Mutational analysis of a nanobody designed against an AcrR family regulator

The target is an AcrR family DNA-binding transcriptional regulator from Streptosporangiales.

Target sequence: MSGPAAGPGRPRDAEVDRKALRAAVELYAELGWAKFTLDAVARRAGIGKAALYRRWPTRERLVADALEQALAPPDGTIDTGTLREDLRALAHAMMAYYLGPYGLAGLRLHVEARACPEQFAELAAGLRRSRVLEARAIIRRAIERGELGERASPTLILDTLVGGLLNHVLATPEELRPEMTARSHQYVEDVTAFVLTAAVALYPPARRTAG

Starting nanobody (VHH), numbered sequentially along the chain: QVQLVESGGGPVEAGGSLRLSCAASGRTSDILMMAWFRQAPGKEREFLSVLFWATGYASIADSVKGRFTMSRDPAKITVYLQMNGLKPEDTAVYYCAAGRRGLSLGFGSGRVYQDWGQGTQVTVSS

Here is the predicted structure of the unmutated complex.
Amino acid sequence: MSGPAAGPGRPRDAEVDRKALRAAVELYAELGWAKFTLDAVARRAGIGKAALYRRWPTRERLVADALEQALAPPDGTIDTGTLREDLRALAHAMMAYYLGPYGLAGLRLHVEARACPEQFAELAAGLRRSRVLEARAIIRRAIERGELGERASPTLILDTLVGGLLNHVLATPEELRPEMTARSHQYVEDVTAFVLTAAVALYPPARRTAG
Amino acid sequence: QVQLVESGGGPVEAGGSLRLSCAASGRTSDILMMAWFRQAPGKEREFLSVLFWATGYASIADSVKGRFTMSRDPAKITVYLQMNGLKPEDTAVYYCAAGRRGLSLGFGSGRVYQDWGQGTQVTVSS
Repeated sequence: MSGPAAGPGRPRDAEVDRKALRAAVELYAELGWAKFTLDAVARRAGIGKAALYRRWPTRERLVADALEQALAPPDGTIDTGTLREDLRALAHAMMAYYLGPYGLAGLRLHVEARACPEQFAELAAGLRRSRVLEARAIIRRAIERGELGERASPTLILDTLVGGLLNHVLATPEELRPEMTARSHQYVEDVTAFVLTAAVALYPPARRTAG
Repeated sequence: QVQLVESGGGPVEAGGSLRLSCAASGRTSDILMMAWFRQAPGKEREFLSVLFWATGYASIADSVKGRFTMSRDPAKITVYLQMNGLKPEDTAVYYCAAGRRGLSLGFGSGRVYQDWGQGTQVTVSS
């Protein structure tokens, strides 16, 4: 290898970043904004305070970087060809998110964007925009394919589906969470079927001649 | 970081079957979903399937629905792609991918996956 060698600290800088950002997301999820501090992140990550403060002078900068890295949505779409399969895929993706390591951090971000808007509103809006547009496209395509009537409300259908999954995760007592997680596949299937049935009943496709 | 190793590719006659495996190691507790993609020579990478780790549910792309299925072994942290009724058009390098970010709804896009295997070649002869 003839290029310049990596200088001292270069591999350590990347490792410091990974440790700090992971610790920040975990601590934000556990403690919330009010109790989130740079010192707590340094302890959790096993990083010197000076190294942490040099890279992130404020807790706002650190948590913003951590949440963006952990939660940033990439481009893409759910498009399986039918409403039923699109809703199933969406529901399972959202449940995996809520049960995953960063679900609580995302939920806290939503709450704290309302409570502390100057710190969080722009970050939350940016992270949410891509997901909202993609999810609403599911309903638009279903209308275009004639699976739902033109008055179908993407908001009502999606809020009901996603909100039901969220409430299930939040309302399950801690001692029952392993069992809830183990049965989550069937619960997601049931909620999806419930919402789909209601959506078709409430927003039936325009009538057509039989046959 | 999650390391992904695919296996099970190779030559197969049209109409035949193959089962691909992808074993994950490293920080596997961070995995939210795992996916299969393929890329034929001169073509763009194509999404085939995704499995959501927490629930075990798999979604299969329409182009291969009915022929391909995806499953997992949670104890081995491994996903499988069962491919039946193979056609010469299925000839491609098959890639396993893992998504670790929690709010990605665009799981059909390669951009949502942070970890990729090196790929395994599937060659279907007529």

All structures and binding effects here are model predictions, and experiments might show something different.

With A54->Y + R101->Y + F107->D, predicted affinity is lower than for the starting design. Originally, A54 in CDR2 rests against target A96 and L99, while in CDR3, R101 hydrogen-bonds to the backbone of target Q69 and F107 lies against target I78 and A89. The variant has no reliable bound model. A charge on the nonpolar patch under F107 is a plausible cost, but the three effects cannot be separated.

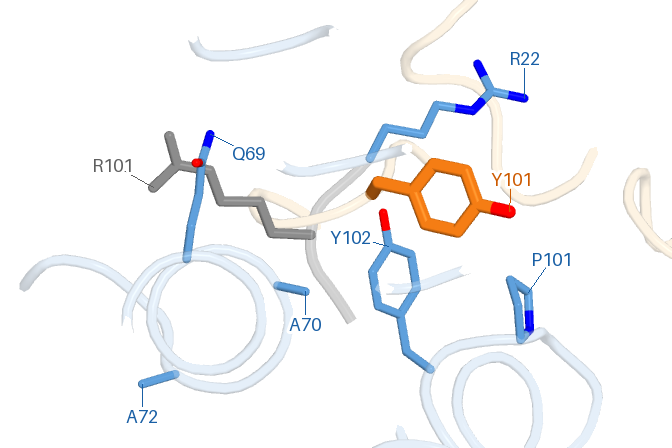
Binder R101->Y near target Q69, A70 and Y102, with the old side chain gray, the new one orange and target residues blue. The close-ups each come from a single predicted structure, whose polar contacts are dashed; the description keeps to bonds found in a majority of the models.

Predicted binding is reduced by S29->R + L103->G. S29 in CDR1 only grazes target P101, whereas L103 in CDR3 sits against target Y97 and R131. The new contacts are uncertain, but glycine removes a packing side chain and may also loosen the loop.

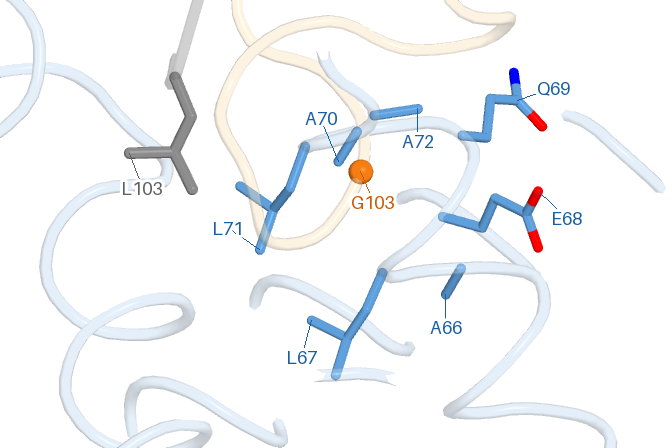
Binder L103->G, overlaid on the earlier pose, with target A66 through A72.

The CDR2 mutations A54->P + G56->N + Y57->Q are computed to be strongly unfavorable. Binder G56 lies at the edge of target H185, and Y57 sets its ring against target R88 and H92. The variant cannot be placed with confidence. Adding proline and removing glycine could distort the turn, while glutamine lacks the flat aromatic face that suits arginine and histidine.

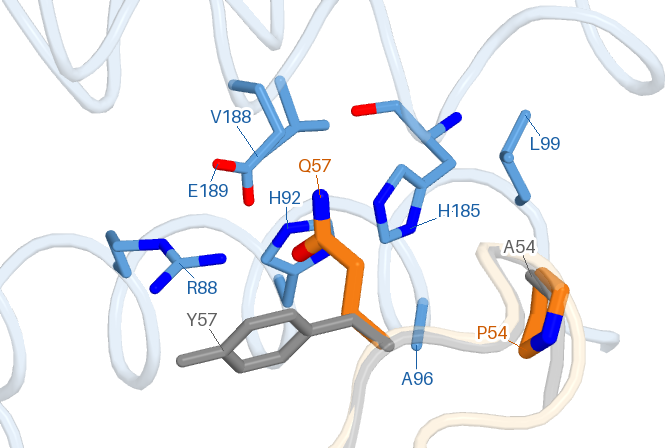
Binder Y57->Q + A54->P, overlaid on the earlier pose, with target R88, H92, A96 and L99.

F52->V + Y57->L + V112->L is expected to reduce affinity. F52 in CDR2 covers target H92, A93 and A96, on the helix that binder Y57 also contacts, and V112 in CDR3 meets target P74. No dependable pose emerges, though two smaller aliphatic side chains would probably cover this helix less well than the rings.

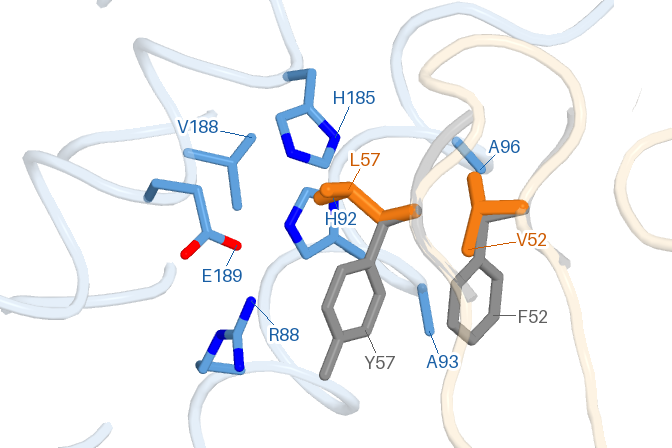
Binder Y57->L + F52->V, overlaid on the earlier pose, with target R88, H92, A93 and A96.

For F52->V + L103->F + S104->L, predicted affinity is much lower. The binder gives up its ring over target H92, A93 and A96 and adds CDR3 bulk near target Y97, R131 and P74. Lost packing and crowding are both possible, but the modelled complex is too uncertain to distinguish them.

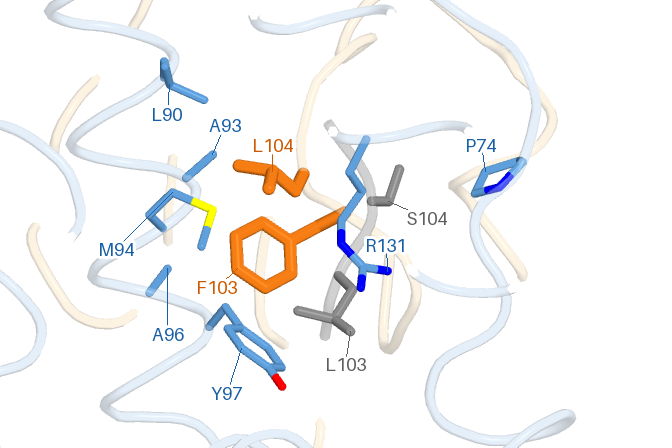
Binder L103->F + S104->L, overlaid on the earlier pose, with target P74, Y97 and R131.

L103->I + R111->P reduces predicted binding. Binder R111 has no persistent target contact to lose, and the variant's placement is unresolved. Isoleucine branches closer to the backbone than leucine and may fit target Y97 and R131 less well, or proline may reshape CDR3.

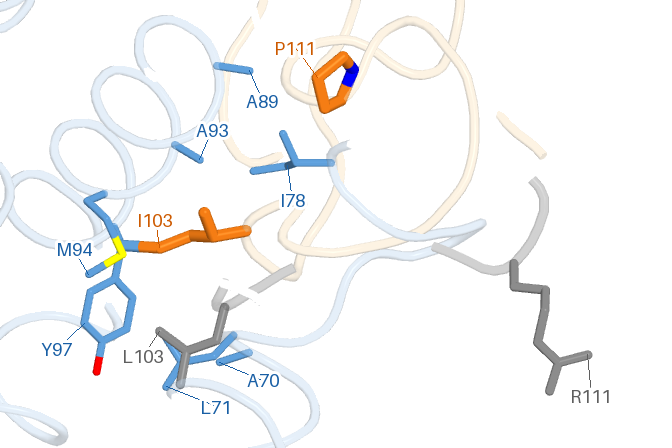
Binder L103->I + R111->P with target A93, M94 and Y97.

A large drop in predicted affinity follows D30->Y + Y57->L + L105->Y. Tyrosine cannot keep the salt bridge from D30 in CDR1 to target R22, and leucine removes the ring beside target R88 and H92. In CDR3, L105 contacts target I78, L90 and R131, a largely nonpolar site where a hydroxyl could be costly to bury. Without a trustworthy pose, any of these may be responsible.

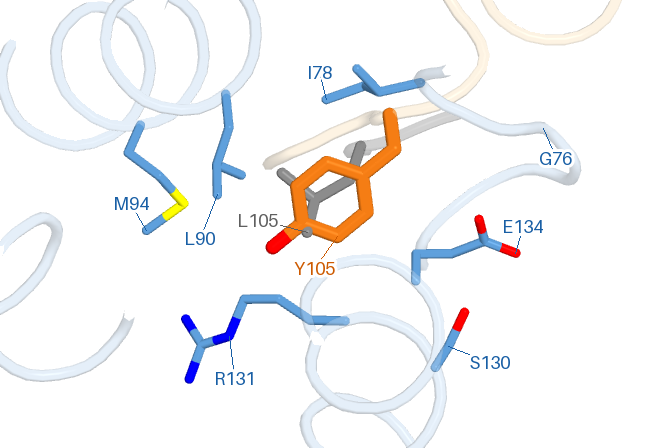
Binder L105->Y with target I78, L90, M94 and R131.

With R101->G + G108->R + S109->N, predicted affinity is much higher, and this variant replaces the start as the working design. Binder position 101 loses its hydrogen bond and packing with target Q69, leaving glycine in light contact with target A70, P101 and Y102. Neither R108 nor N109 engages the target steadily. Elsewhere, binder L32 shifts from target G100 to A96, binder Y57 gains target A89, and binder L105 loses target R131. These contacts do not readily explain so large a gain, although a more relaxed CDR3 conformation might.

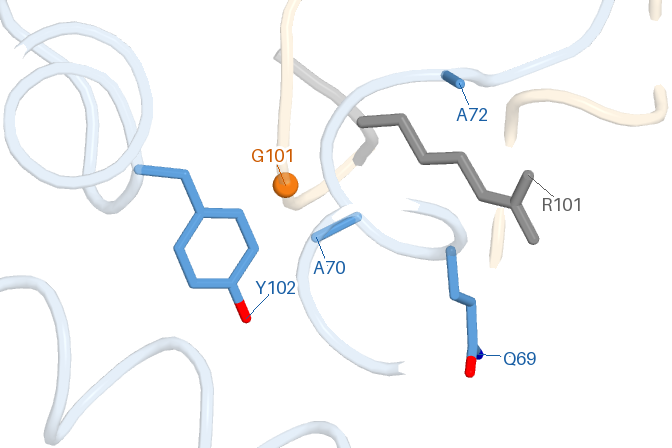
Binder R101->G with target Q69, A70, A72 and Y102.

A54->N + G106->N is computed to be highly unfavorable relative to the new working design. Binder A54 fits against target A96 and L99, with a backbone hydrogen bond to target S184, and G106 in CDR3 skims target D75 and G76. The variant yields no reliable pose. Both sites may be too tight for the larger, polar asparagine.

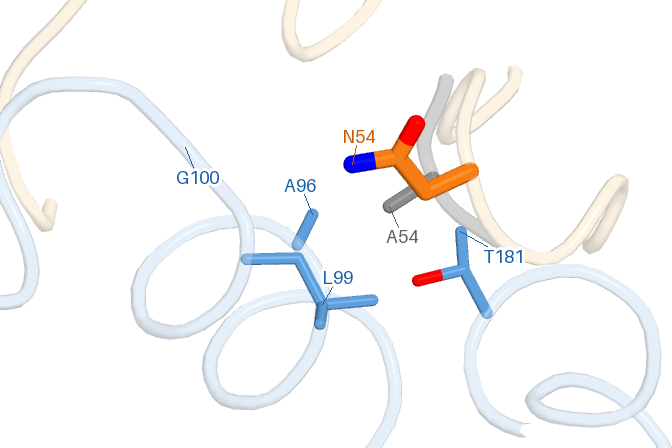
Binder A54->N with target A96, L99, G100 and T181.

Predicted affinity is lower with F52->Y + R100->Y. Binder Y52 keeps the contacts with target H92, A93 and A96, and position 100 in CDR3 trades a like charge near target R22 for a glancing contact with target Y102. Binder N109 gains a hydrogen bond to target D75, but binder F107 leaves target I78. That lost nonpolar packing may outweigh the polar gains.

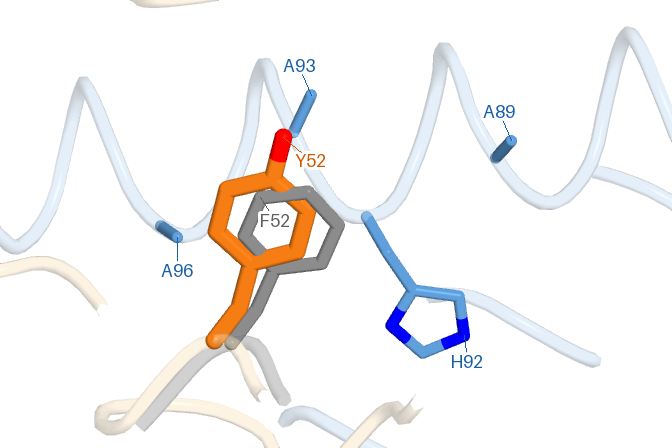
Binder F52->Y with target A89, H92, A93 and A96.

The CDR3 mutations G101->F + R111->S + Q114->D are expected to reduce affinity sharply. The new ring only brushes target A70 and Y102, binder position 111 loses a faint contact with target P74, and position 114 stays off the interface. Binder Y95 and W116 now meet target P4, with no evident compensation. The contacts leave the loss unexplained, though phenylalanine could remove backbone freedom that glycine provided.

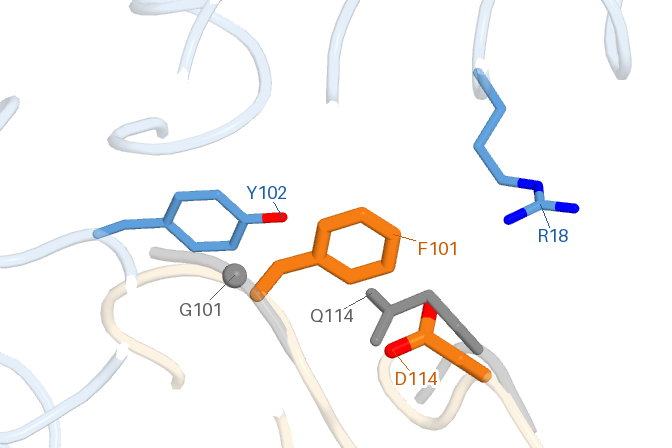
Binder G101->F + Q114->D with target R18 and Y102.

Predicted binding is improved by L32->N + G99->Y, and both mutations enter the working design. In CDR1, the packing of L32 against target A96 gives way to light contact of N32 with target A96 and Y97. In CDR3, Y99 just reaches target P74, where glycine had no stable contact. Such marginal contacts suggest an indirect benefit, perhaps through loop support, that cannot be assigned to either mutation.

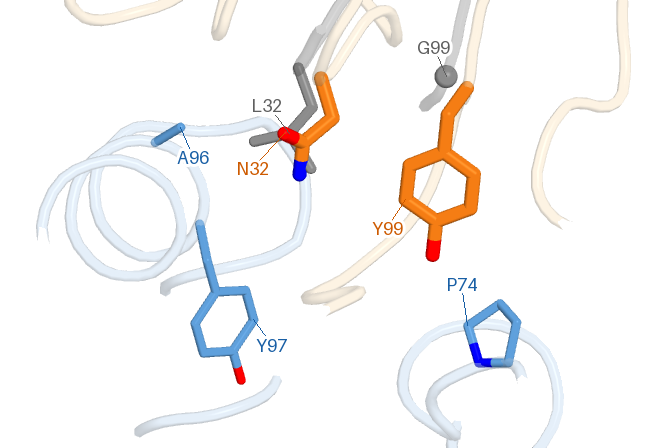
Binder L32->N + G99->Y with target P74, A96 and Y97.

D30->E + Q114->N leaves predicted binding essentially unchanged and is not carried forward. In the working design, binder D30 only loosely approaches target R22, P101 and Y102. The longer glutamate forms a salt bridge with target R22 but also nears target E26, so attraction and repulsion may cancel. Binder position 114 still has no lasting contact.

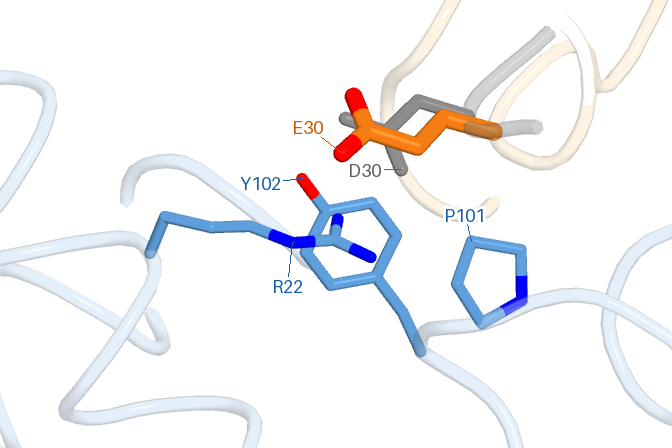
Binder D30->E with target R22, P101 and Y102.

L105->F + R108->S is expected to enhance affinity, and the variant becomes the working design. Binder F105 retains leucine's contacts with target I78, L90 and E134 and adds target M94 and R131. The ring appears to fill a site lined by hydrophobic residues and the aliphatic stems of charged ones. This is the likelier source of the gain, although the change at binder position 108, which removes a slight contact with target D79, may contribute.

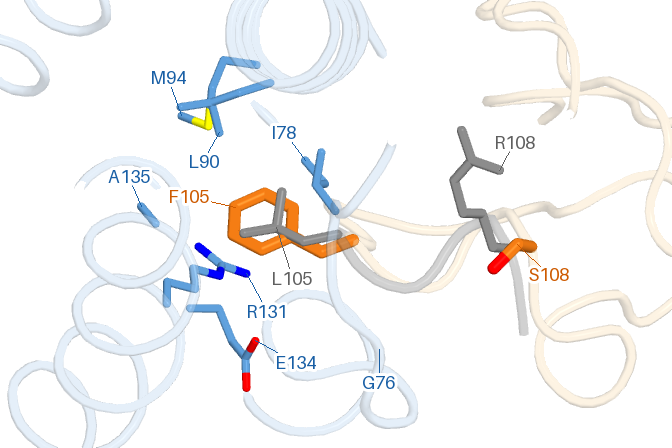
Binder L105->F + R108->S with target I78, L90, M94, R131 and E134.

With D30->E + M33->A, predicted binding is greatly reduced. In this working design, binder D30 forms a salt bridge with target R22, close to target E26, whereas E30 merely grazes target P101. Binder Y57 also loses target H185, and binder F107 loses target I78. M33 in CDR1 has no steady contact of its own, but since glutamate was tolerated in an earlier variant, losing the methionine may undermine support for the loops.

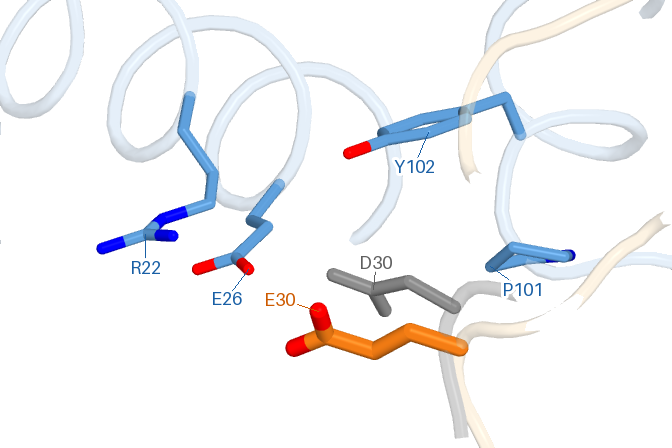
Binder D30->E with target R22, E26, P101 and Y102.

T55->N + Y57->H gives a far lower predicted affinity. Binder T55 hydrogen-bonds to target H92, nestles against target H92, M95 and H185, and makes a backbone hydrogen bond to the last of these. Binder Y57 spans target R88, H92 and H185. The variant's binding mode is uncertain, but asparagine lacks threonine's methyl group and histidine offers a smaller, more polar ring, so both could weaken this cluster.

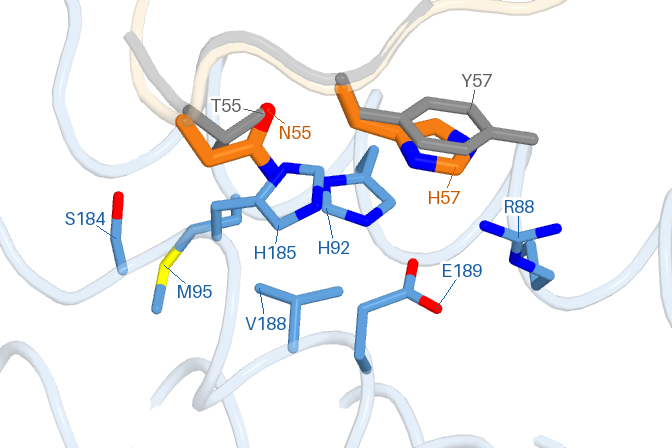
Binder Y57->H + T55->N, overlaid on the earlier pose, with target R88, H92, M95 and H185.

The best design overall differs from the start by L32->N + G99->Y + R101->G + L105->F + G108->S + S109->N. Its predicted affinity is much higher, and its interface is modelled with confidence.

Final sequence: QVQLVESGGGPVEAGGSLRLSCAASGRTSDINMMAWFRQAPGKEREFLSVLFWATGYASIADSVKGRFTMSRDPAKITVYLQMNGLKPEDTAVYYCAAYRGGLSFGFSNGRVYQDWGQGTQVTVSS

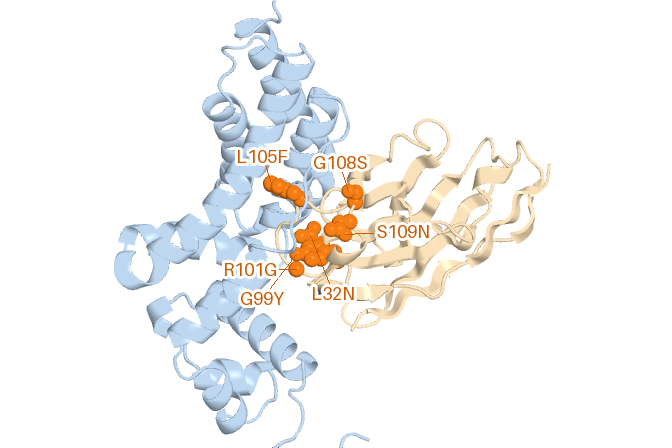
The whole final complex, with the target pale blue, the binder pale orange and side chains that differ from the start as orange spheres.

The predictions favor a binder that packs CDR2 and CDR3 around the target helix spanning R88 to Y97. In CDR2, this means phenylalanine at 52 over target H92, A93 and A96, a small alanine at 54 against target A96 and L99, threonine at 55 hydrogen-bonding to target H92, and tyrosine at 57 beside target R88 and H185. In CDR3, it means leucine at 103 against target M94 and Y97, phenylalanine at 105 among target I78, L90 and M94, and phenylalanine at 107 on target I78 and A89. Binder G102 adds a backbone hydrogen bond to target A70, and binder D30 pairs with target R22 at the periphery.

The favored binder also carries N32, Y99 and G101, which touch the target only lightly and were never changed in isolation. The predictions argue against shrinking the CDR2 aromatics, enlarging binder A54, replacing L103, putting a charge at 107 or trimming M33, although each caution comes from variants with more than one mutation.